Q: The target is the Link domain of mouse neurocan core protein: GGEVFYVGPARRLTLAGARAQCQRQGAALASVGQLHLAWHEGLDQCDPGWLADGSVRYPIQTPRRRCGGPAPGVRTVYRFANRTGFPAPGARFDAYCFR
The starting design is a 94-residue minibinder: GKVAIHNFFAFLKSPEDLERLIRIVKESVREYGATITIERPPPGYVVLTARLKQPVSLERAEEIERRIKEKAKKEGIKVLYVDVELVNPGERPQ

This is the structural model for those sequences.
Amino acid sequence: GGEVFYVGPARRLTLAGARAQCQRQGAALASVGQLHLAWHEGLDQCDPGWLADGSVRYPIQTPRRRCGGPAPGVRTVYRFANRTGFPAPGARFDAYCFR
Amino acid sequence: GKVAIHNFFAFLKSPEDLERLIRIVKESVREYGATITIERPPPGYVVLTARLKQPVSLERAEEIERRIKEKAKKEGIKVLYVDVELVNPGERPQ
Repeated sequence: GGEVFYVGPARRLTLAGARAQCQRQGAALASVGQLHLAWHEGLDQCDPGWLADGSVRYPIQTPRRRCGGPAPGVRTVYRFANRTGFPAPGARFDAYCFR
Repeated sequence: GKVAIHNFFAFLKSPEDLERLIRIVKESVREYGATITIERPPPGYVVLTARLKQPVSLERAEEIERRIKEKAKKEGIKVLYVDVELVNPGERPQ
């Protein structure tokens, strides 16, 4: 099997930038399914990141301050007024990659 | 109005469980219509994503989630996690 890993460069990435960043590391943007399985296996990262489908999510095992909510799970970015998980492709976030 | 995207993460004990889950989801969202996509990470997991085609309130989307989970439980399907998001209709998953 492959692994899902978080990429948090000093400057956040557009969707296209995130895709390229994963490619530079021999990987691709993680799919939603890959992230859910990684979360189920214990992945816990408070930082939102792009996925291959253009969504932005983060995996939470242990809820904590500034992590978007009280419950564990694969969460979306809470600061959007409409709770959208699909920001404009030019918005900047970190990334979750899979190799 | 906004449409809902439901992400169901489940474990399938048999191939028949996938067909049952798809049926339950389609029936539960019939009045809205849905684009359904499926990813099957090994060994027996599924992520079923249902993007509704008609606007829905958050409250109704959560009711649909509960109905699907209830029906899945009655059919022995182990739904491990559900995520529900409201999005603008022009926002398209891949």
How does it sit?

A: Its sheet lies against the target. Binder F9, Y45, V47 and Y81 cover a target helix bearing G33, H36, L37, W39 and H40. Binder D83 and E85 pair with target R57, while binder I5, V87 and P93 gather around target F86. All structures and binding effects here are computed and would need experimental confirmation.

Q: Binder loop residue R92 has no steady partner. Should I expect R92→G to leave binding intact, or change it?

A: Change it, much for the better, by prediction, so this mutant becomes the running best. G92 only grazes target F86, but new contacts appear elsewhere, including binder L80 against target H40. Shedding a bulky side chain may let the binder settle.

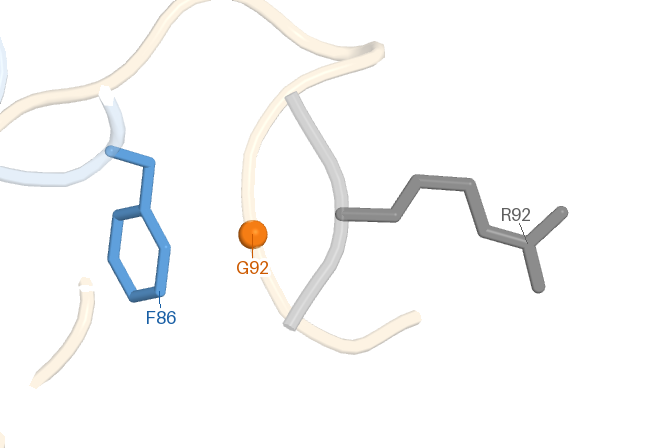
R92→G near target F86, with the old side chain gray, the new orange and target residues blue. In every panel, a dashed line is a polar contact in that particular model; the text counts only contacts that most of the models share.

Q: In the binder's sheet, N7 brushes target V32 and R57, and binder V82 has no lasting contact. With N7→E and V82→S, would binding get stronger?

A: Yes, it is predicted to, and both changes carry forward. E7 hydrogen-bonds to target H36 and takes over from binder D83 in a salt bridge with target R57. S82 stays out of contact. The new charge pair is a plausible cause, though neither change is isolated.

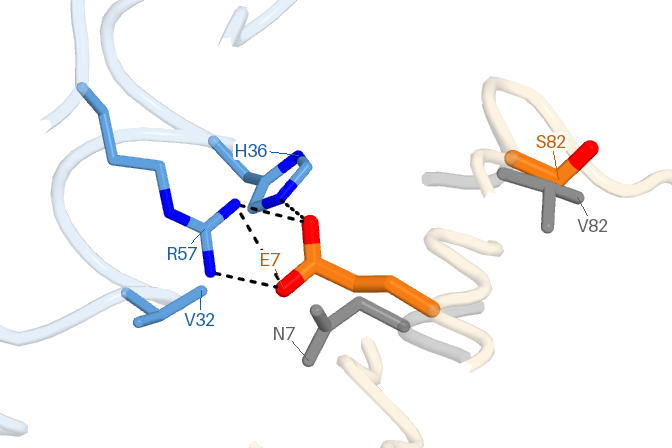
N7→E and V82→S with target V32, H36 and R57.

Q: Beside that E7, binder F9 rests on target H36, L37 and H40. Does a mutant with E7→T and F9→N hold on as well?

A: No, it is expected to hold on far less well. No reliable bound arrangement emerges, so I can only infer that losing the charge and the ring together removes too much support.

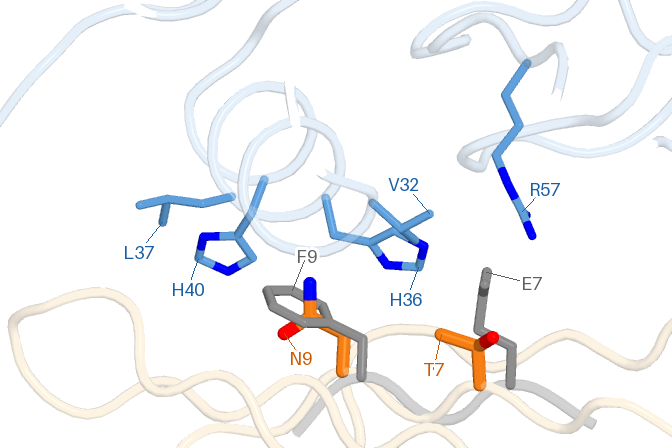
E7→T and F9→N with target V32, H36, L37, H40 and R57.

Q: Y45, on the binder's third strand, lies against target L37 and H40. Does Y45→I make a weaker binder?

A: Yes, a much weaker one in the predictions. I45 keeps no steady contact, and binder L80 also loses target H40. The shorter, branched side chain probably cannot reach the helix as the ring does.

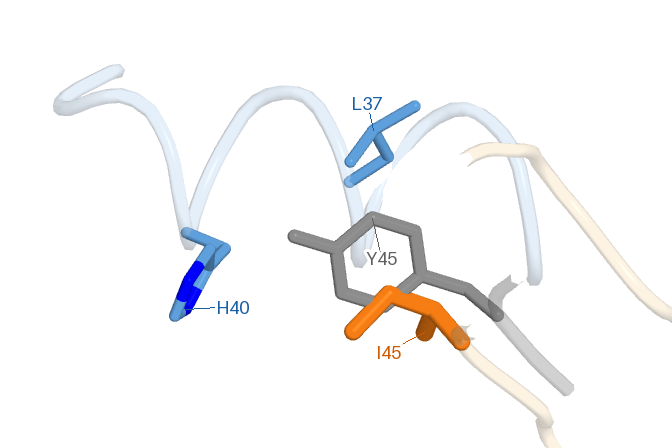
Y45→I with target L37 and H40.

Q: Binder loop residue P41 touches target G33 and L37. How would binding shift with P41→Q, plus Y45→L at that same tyrosine?

A: It would be expected to weaken. Q41 meets target G33 and Q34, while binder L45 keeps target L37 but loses H40. Thinner coverage of the helix may be responsible, through either change.

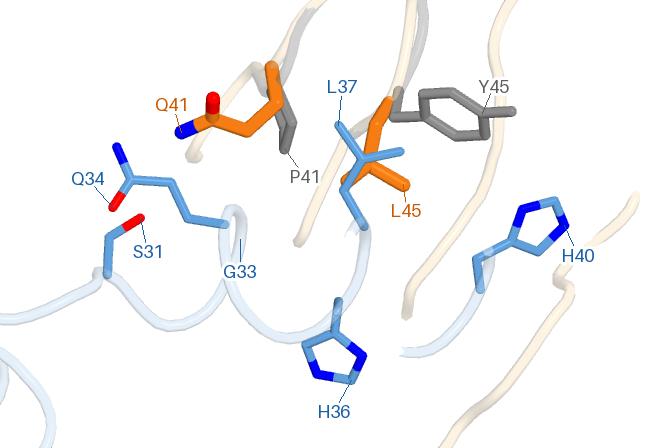
P41→Q and Y45→L with target G33, Q34, L37 and H40.

Q: Binder L80, on the fourth strand, touches target H40, and binder loop residue E91 hydrogen-bonds to target T84. Do L80→T and E91→L give tighter binding than the running best?

A: No, modelled binding is far looser. T80 loses its contact, and L91 merely skims target T84 and F86. Threonine offers less greasy surface and leucine's side chain cannot hydrogen-bond, so either loss could matter.

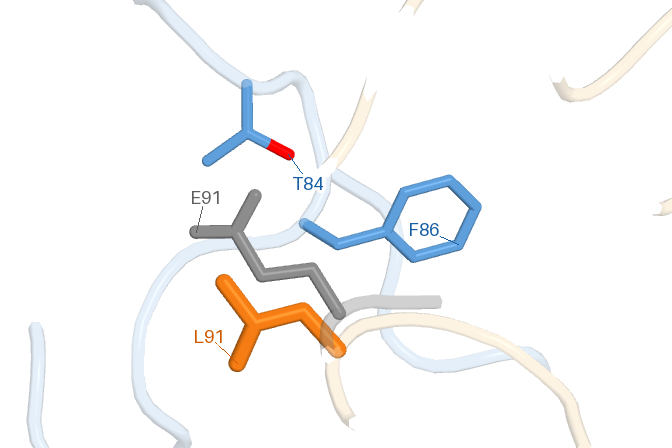
E91→L with target T84 and F86.

Q: Binder E7 pairs with target R57, and binder F9 covers the target helix. Would E7→D and F9→T leave binding intact?

A: No, predicted binding is far worse, with no dependable placement of the binder. Keeping a negative charge is apparently insufficient when the acid is shortened and the nearby ring removed.

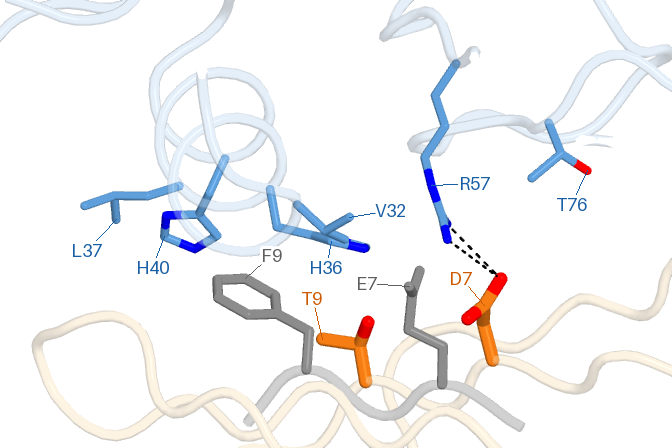
E7→D and F9→T with target H36, L37, H40 and R57.

Q: Binder Y45 spans target L37 and H40, while D83, on the binder's fourth strand, grazes target R75. Would Y45→T with D83→N strengthen binding?

A: No, it is computed to weaken instead. T45 only brushes target L37, and binder N83 only brushes target R75 and T76. This again suggests the ring matters, although the lost charge may contribute.

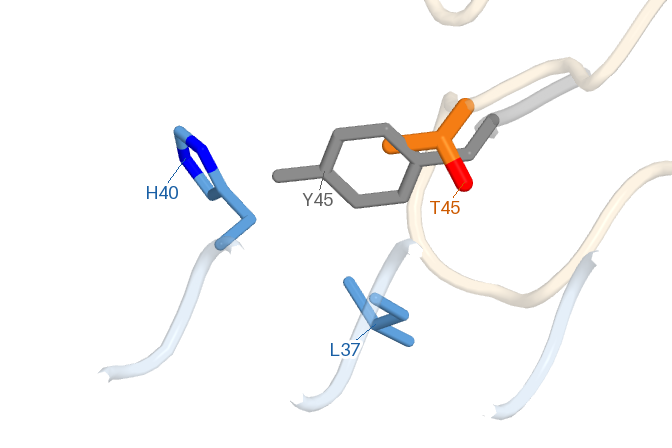
Y45→T with target L37 and H40.

Q: E39, on the binder's second strand, hydrogen-bonds to target S31 and the G33 backbone. Does the E39→N mutant hold on as well?

A: No, less well, by prediction. N39 keeps both bonds, so its own contacts don't explain the drop. Binder P41 loses target L37 and binder Y45 loses target H40, perhaps because the shorter side chain alters the seating.

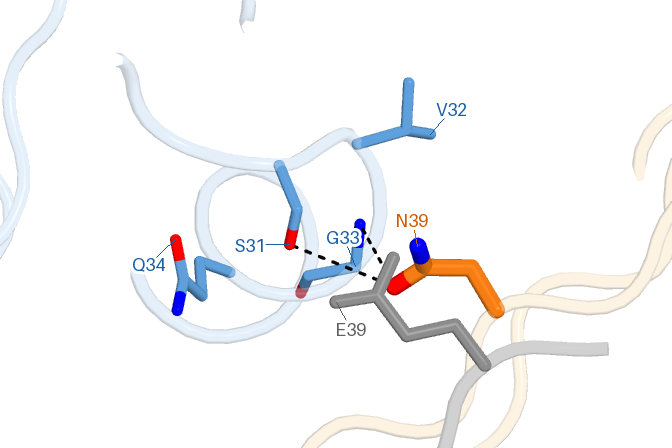
E39→N with target S31, V32, G33 and Q34.

Q: Y81, on the binder's fourth strand, nestles against target H36, W39 and G73 and hydrogen-bonds to the target's V74 backbone. Does Y81→W weaken binding?

A: Yes, modelled binding is weaker. W81 adds contact with target P72 and R75 but loses the backbone bond. Extra bulk seems a poor exchange for that polar contact.

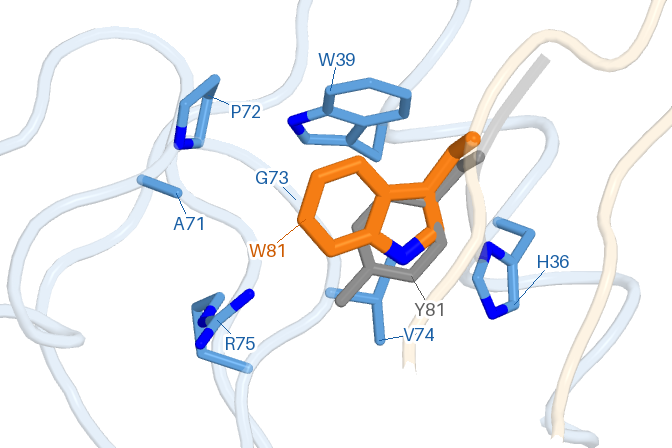
Y81→W with target H36, W39, P72, G73, V74 and R75.

Q: Binder G92 just grazes target F86. How would binding shift with G92→W?

A: The prediction is that it weakens. W92 lies against target T84 and F86, but binder I5 loses that F86 contact, and some packing on the target helix goes too. A large ring here may disturb more than it adds.

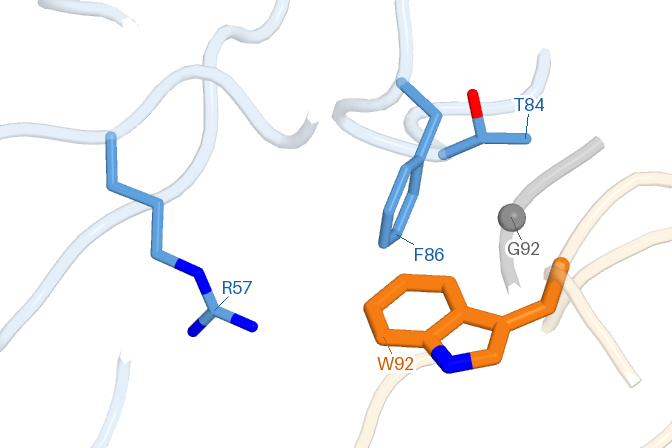
G92→W with target R57, T84 and F86.

Q: E85, on the binder's fourth strand, hydrogen-bonds to the backbone of target G85. Does the E85→N mutant bind more tightly than the running best?

A: Yes, more tightly as modelled, and it becomes the running best. N85 hydrogen-bonds to target T76 instead. A short, neutral amide may suit that hydroxyl well.

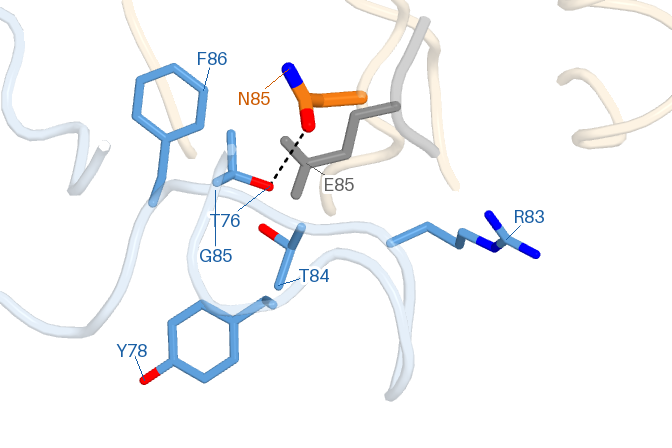
E85→N with target T76, Y78, T84 and G85.

Q: L58, in the binder's second helix, touches target R83, and binder Y81 still sits against target H36, W39, G73 and V74. Should I expect L58→E with Y81→D to change binding?

A: Predicted binding stays about level, and the pair is not kept. E58 meets target F80, while binder D81 only skims target H36 and V74. The contacts don't explain why losing the ring costs so little.

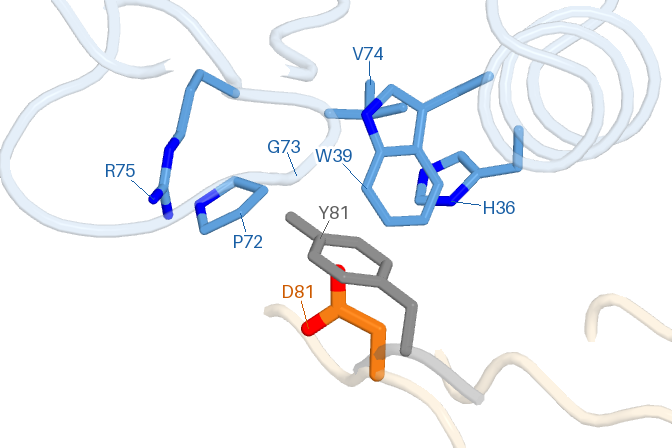
Y81→D with target H36, W39, G73, V74 and R75.

Q: Binder loop residue P42 brushes target L37. If Y81→D came with P42→A instead, would binding get stronger?

A: Yes, it is predicted to, and both join the running best. A42 settles against target L37. Binder D81 now hydrogen-bonds to target H36 and the V74 backbone and forms a salt bridge with target R75. Since the same aspartate makes little contact alongside L58→E, its value probably depends on the accompanying change.

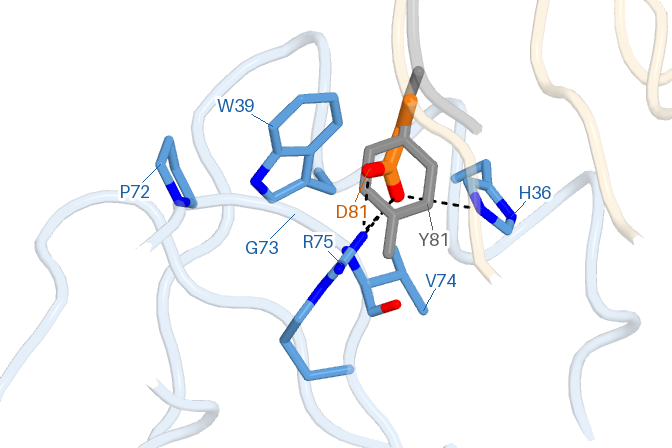
Y81→D among target H36, W39, G73, V74 and R75.

Q: E62, in the binder's second helix, forms a salt bridge with target R83, and binder G92 grazes target F86. With E62→K and G92→E, does the binder hold on as well?

A: Yes, about as well in the predictions, so the running best stands. Neither new residue keeps a steady contact. The bridge may be dispensable, or offset by new bonds from the binder's ends to target N82 and D53.

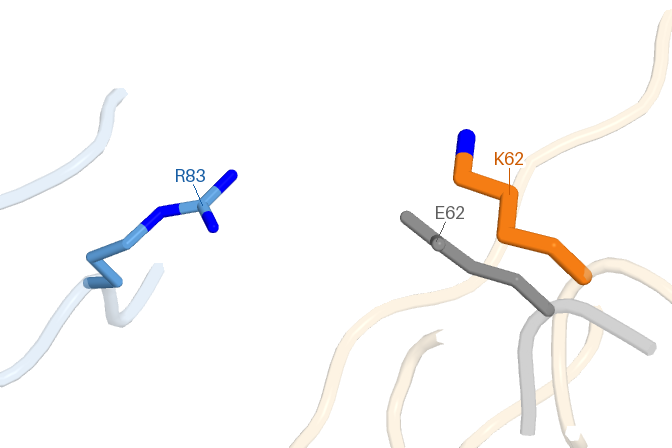
E62→K with target R83.

Q: L86, on the binder's fourth strand, bonds backbone to backbone with target R83. Does L86→V make a weaker binder?

A: Not weaker, just about equivalent as computed, and it is not kept. V86 loses that bond and brushes target T84. New packing by its neighbours against target Y78 and T84 may compensate.

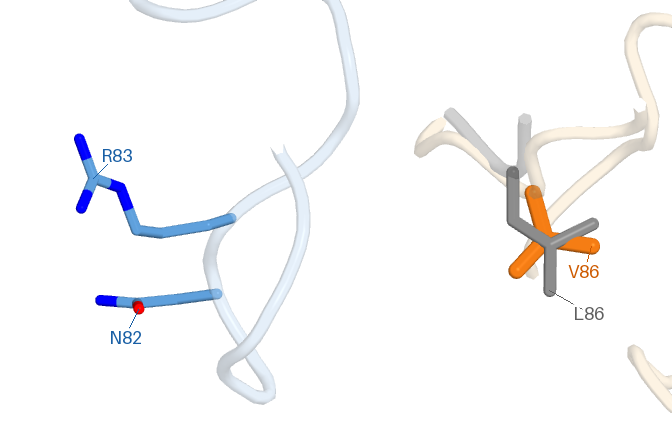
L86→V with target N82 and R83.

Q: Binder D83 now lies against target R75 and forms salt bridges with target R79 and R83. How would binding shift with D83→N alone?

A: It would be expected to weaken. The binder moves, and its N83 makes only glancing contacts, with both bridges gone. Asparagine is nearly the same size, which points to charge as the requirement among these arginines.

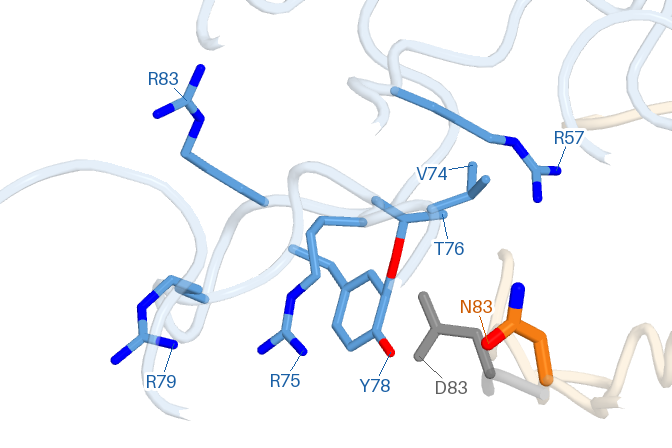
D83→N with target R57, R75, R79 and R83.

Q: Binder A42 rests on target L37. Does the A42→L mutant bind more tightly than the running best?

A: No, about as tightly by prediction, so alanine stays. L42 touches the same target residue, and its extra bulk apparently adds little.

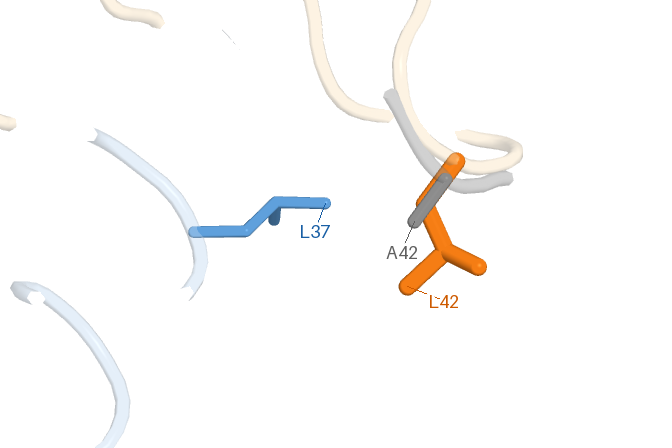
A42→L with target L37.

Q: Binder D81 bonds to target H36, V74 and R75, and binder N85 to target T76 and G85. Would D81→F with N85→E leave binding intact?

A: Yes, roughly intact as modelled, and neither is kept. F81 trades polar bonds for packing against target H36, G73 and V74. Binder E85 hydrogen-bonds to target T84 and G85, and binder E7 regains target H36. These gains may balance the losses.

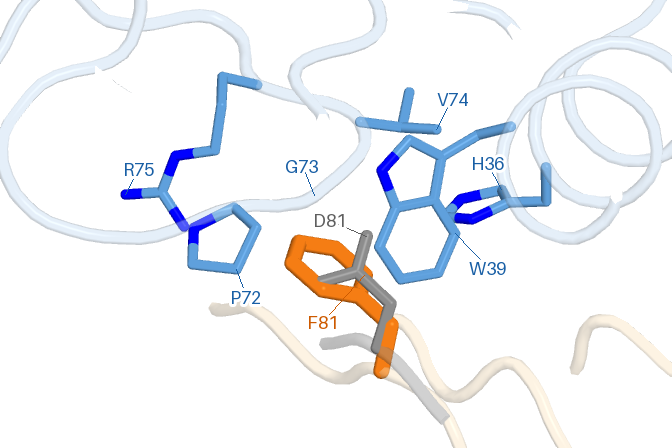
D81→F with target H36, W39, G73, V74 and R75.

Q: Which design comes out best overall?

A: The one carrying N7→E, P42→A, Y81→D, V82→S, E85→N and R92→G, which has a confidently modelled interface and is predicted to bind far better than the start: GKVAIHEFFAFLKSPEDLERLIRIVKESVREYGATITIERPAPGYVVLTARLKQPVSLERAEEIERRIKEKAKKEGIKVLDSDVNLVNPGEGPQ

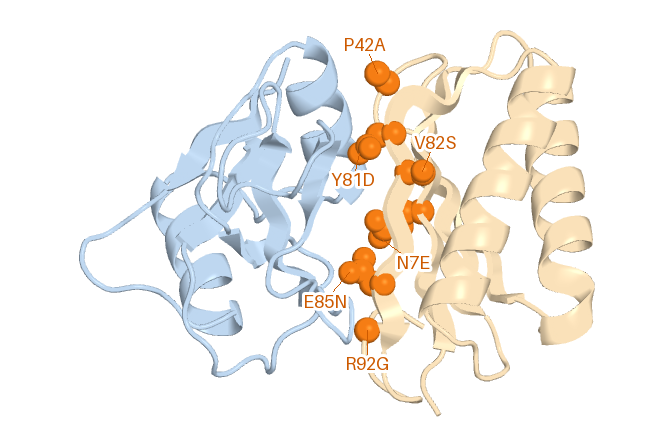
The whole final complex, target pale blue and binder pale orange, with side chains that differ from the start as orange spheres.

Q: What does this target want from a binder?

A: The predictions favor hydrophobic cover over the target's H36, L37 and H40, with acids facing its arginines. On the binder, that cover means an aromatic ring at 45 and probably F9 and L80, though the evidence for those two comes from paired changes. Binder D83 faces target R79 and R83, and binder E7 faces target R57.

They also favor glutamate at binder position 39, asparagine at 85 and glycine at 92. Position 42 accepts alanine or leucine, and 81 can take aspartate, tyrosine or phenylalanine, depending on the surrounding sequence. They disfavor smaller side chains at 45, a neutral amide at 83, tryptophan at 81, arginine or tryptophan at 92, and shortening 7 and 9 together.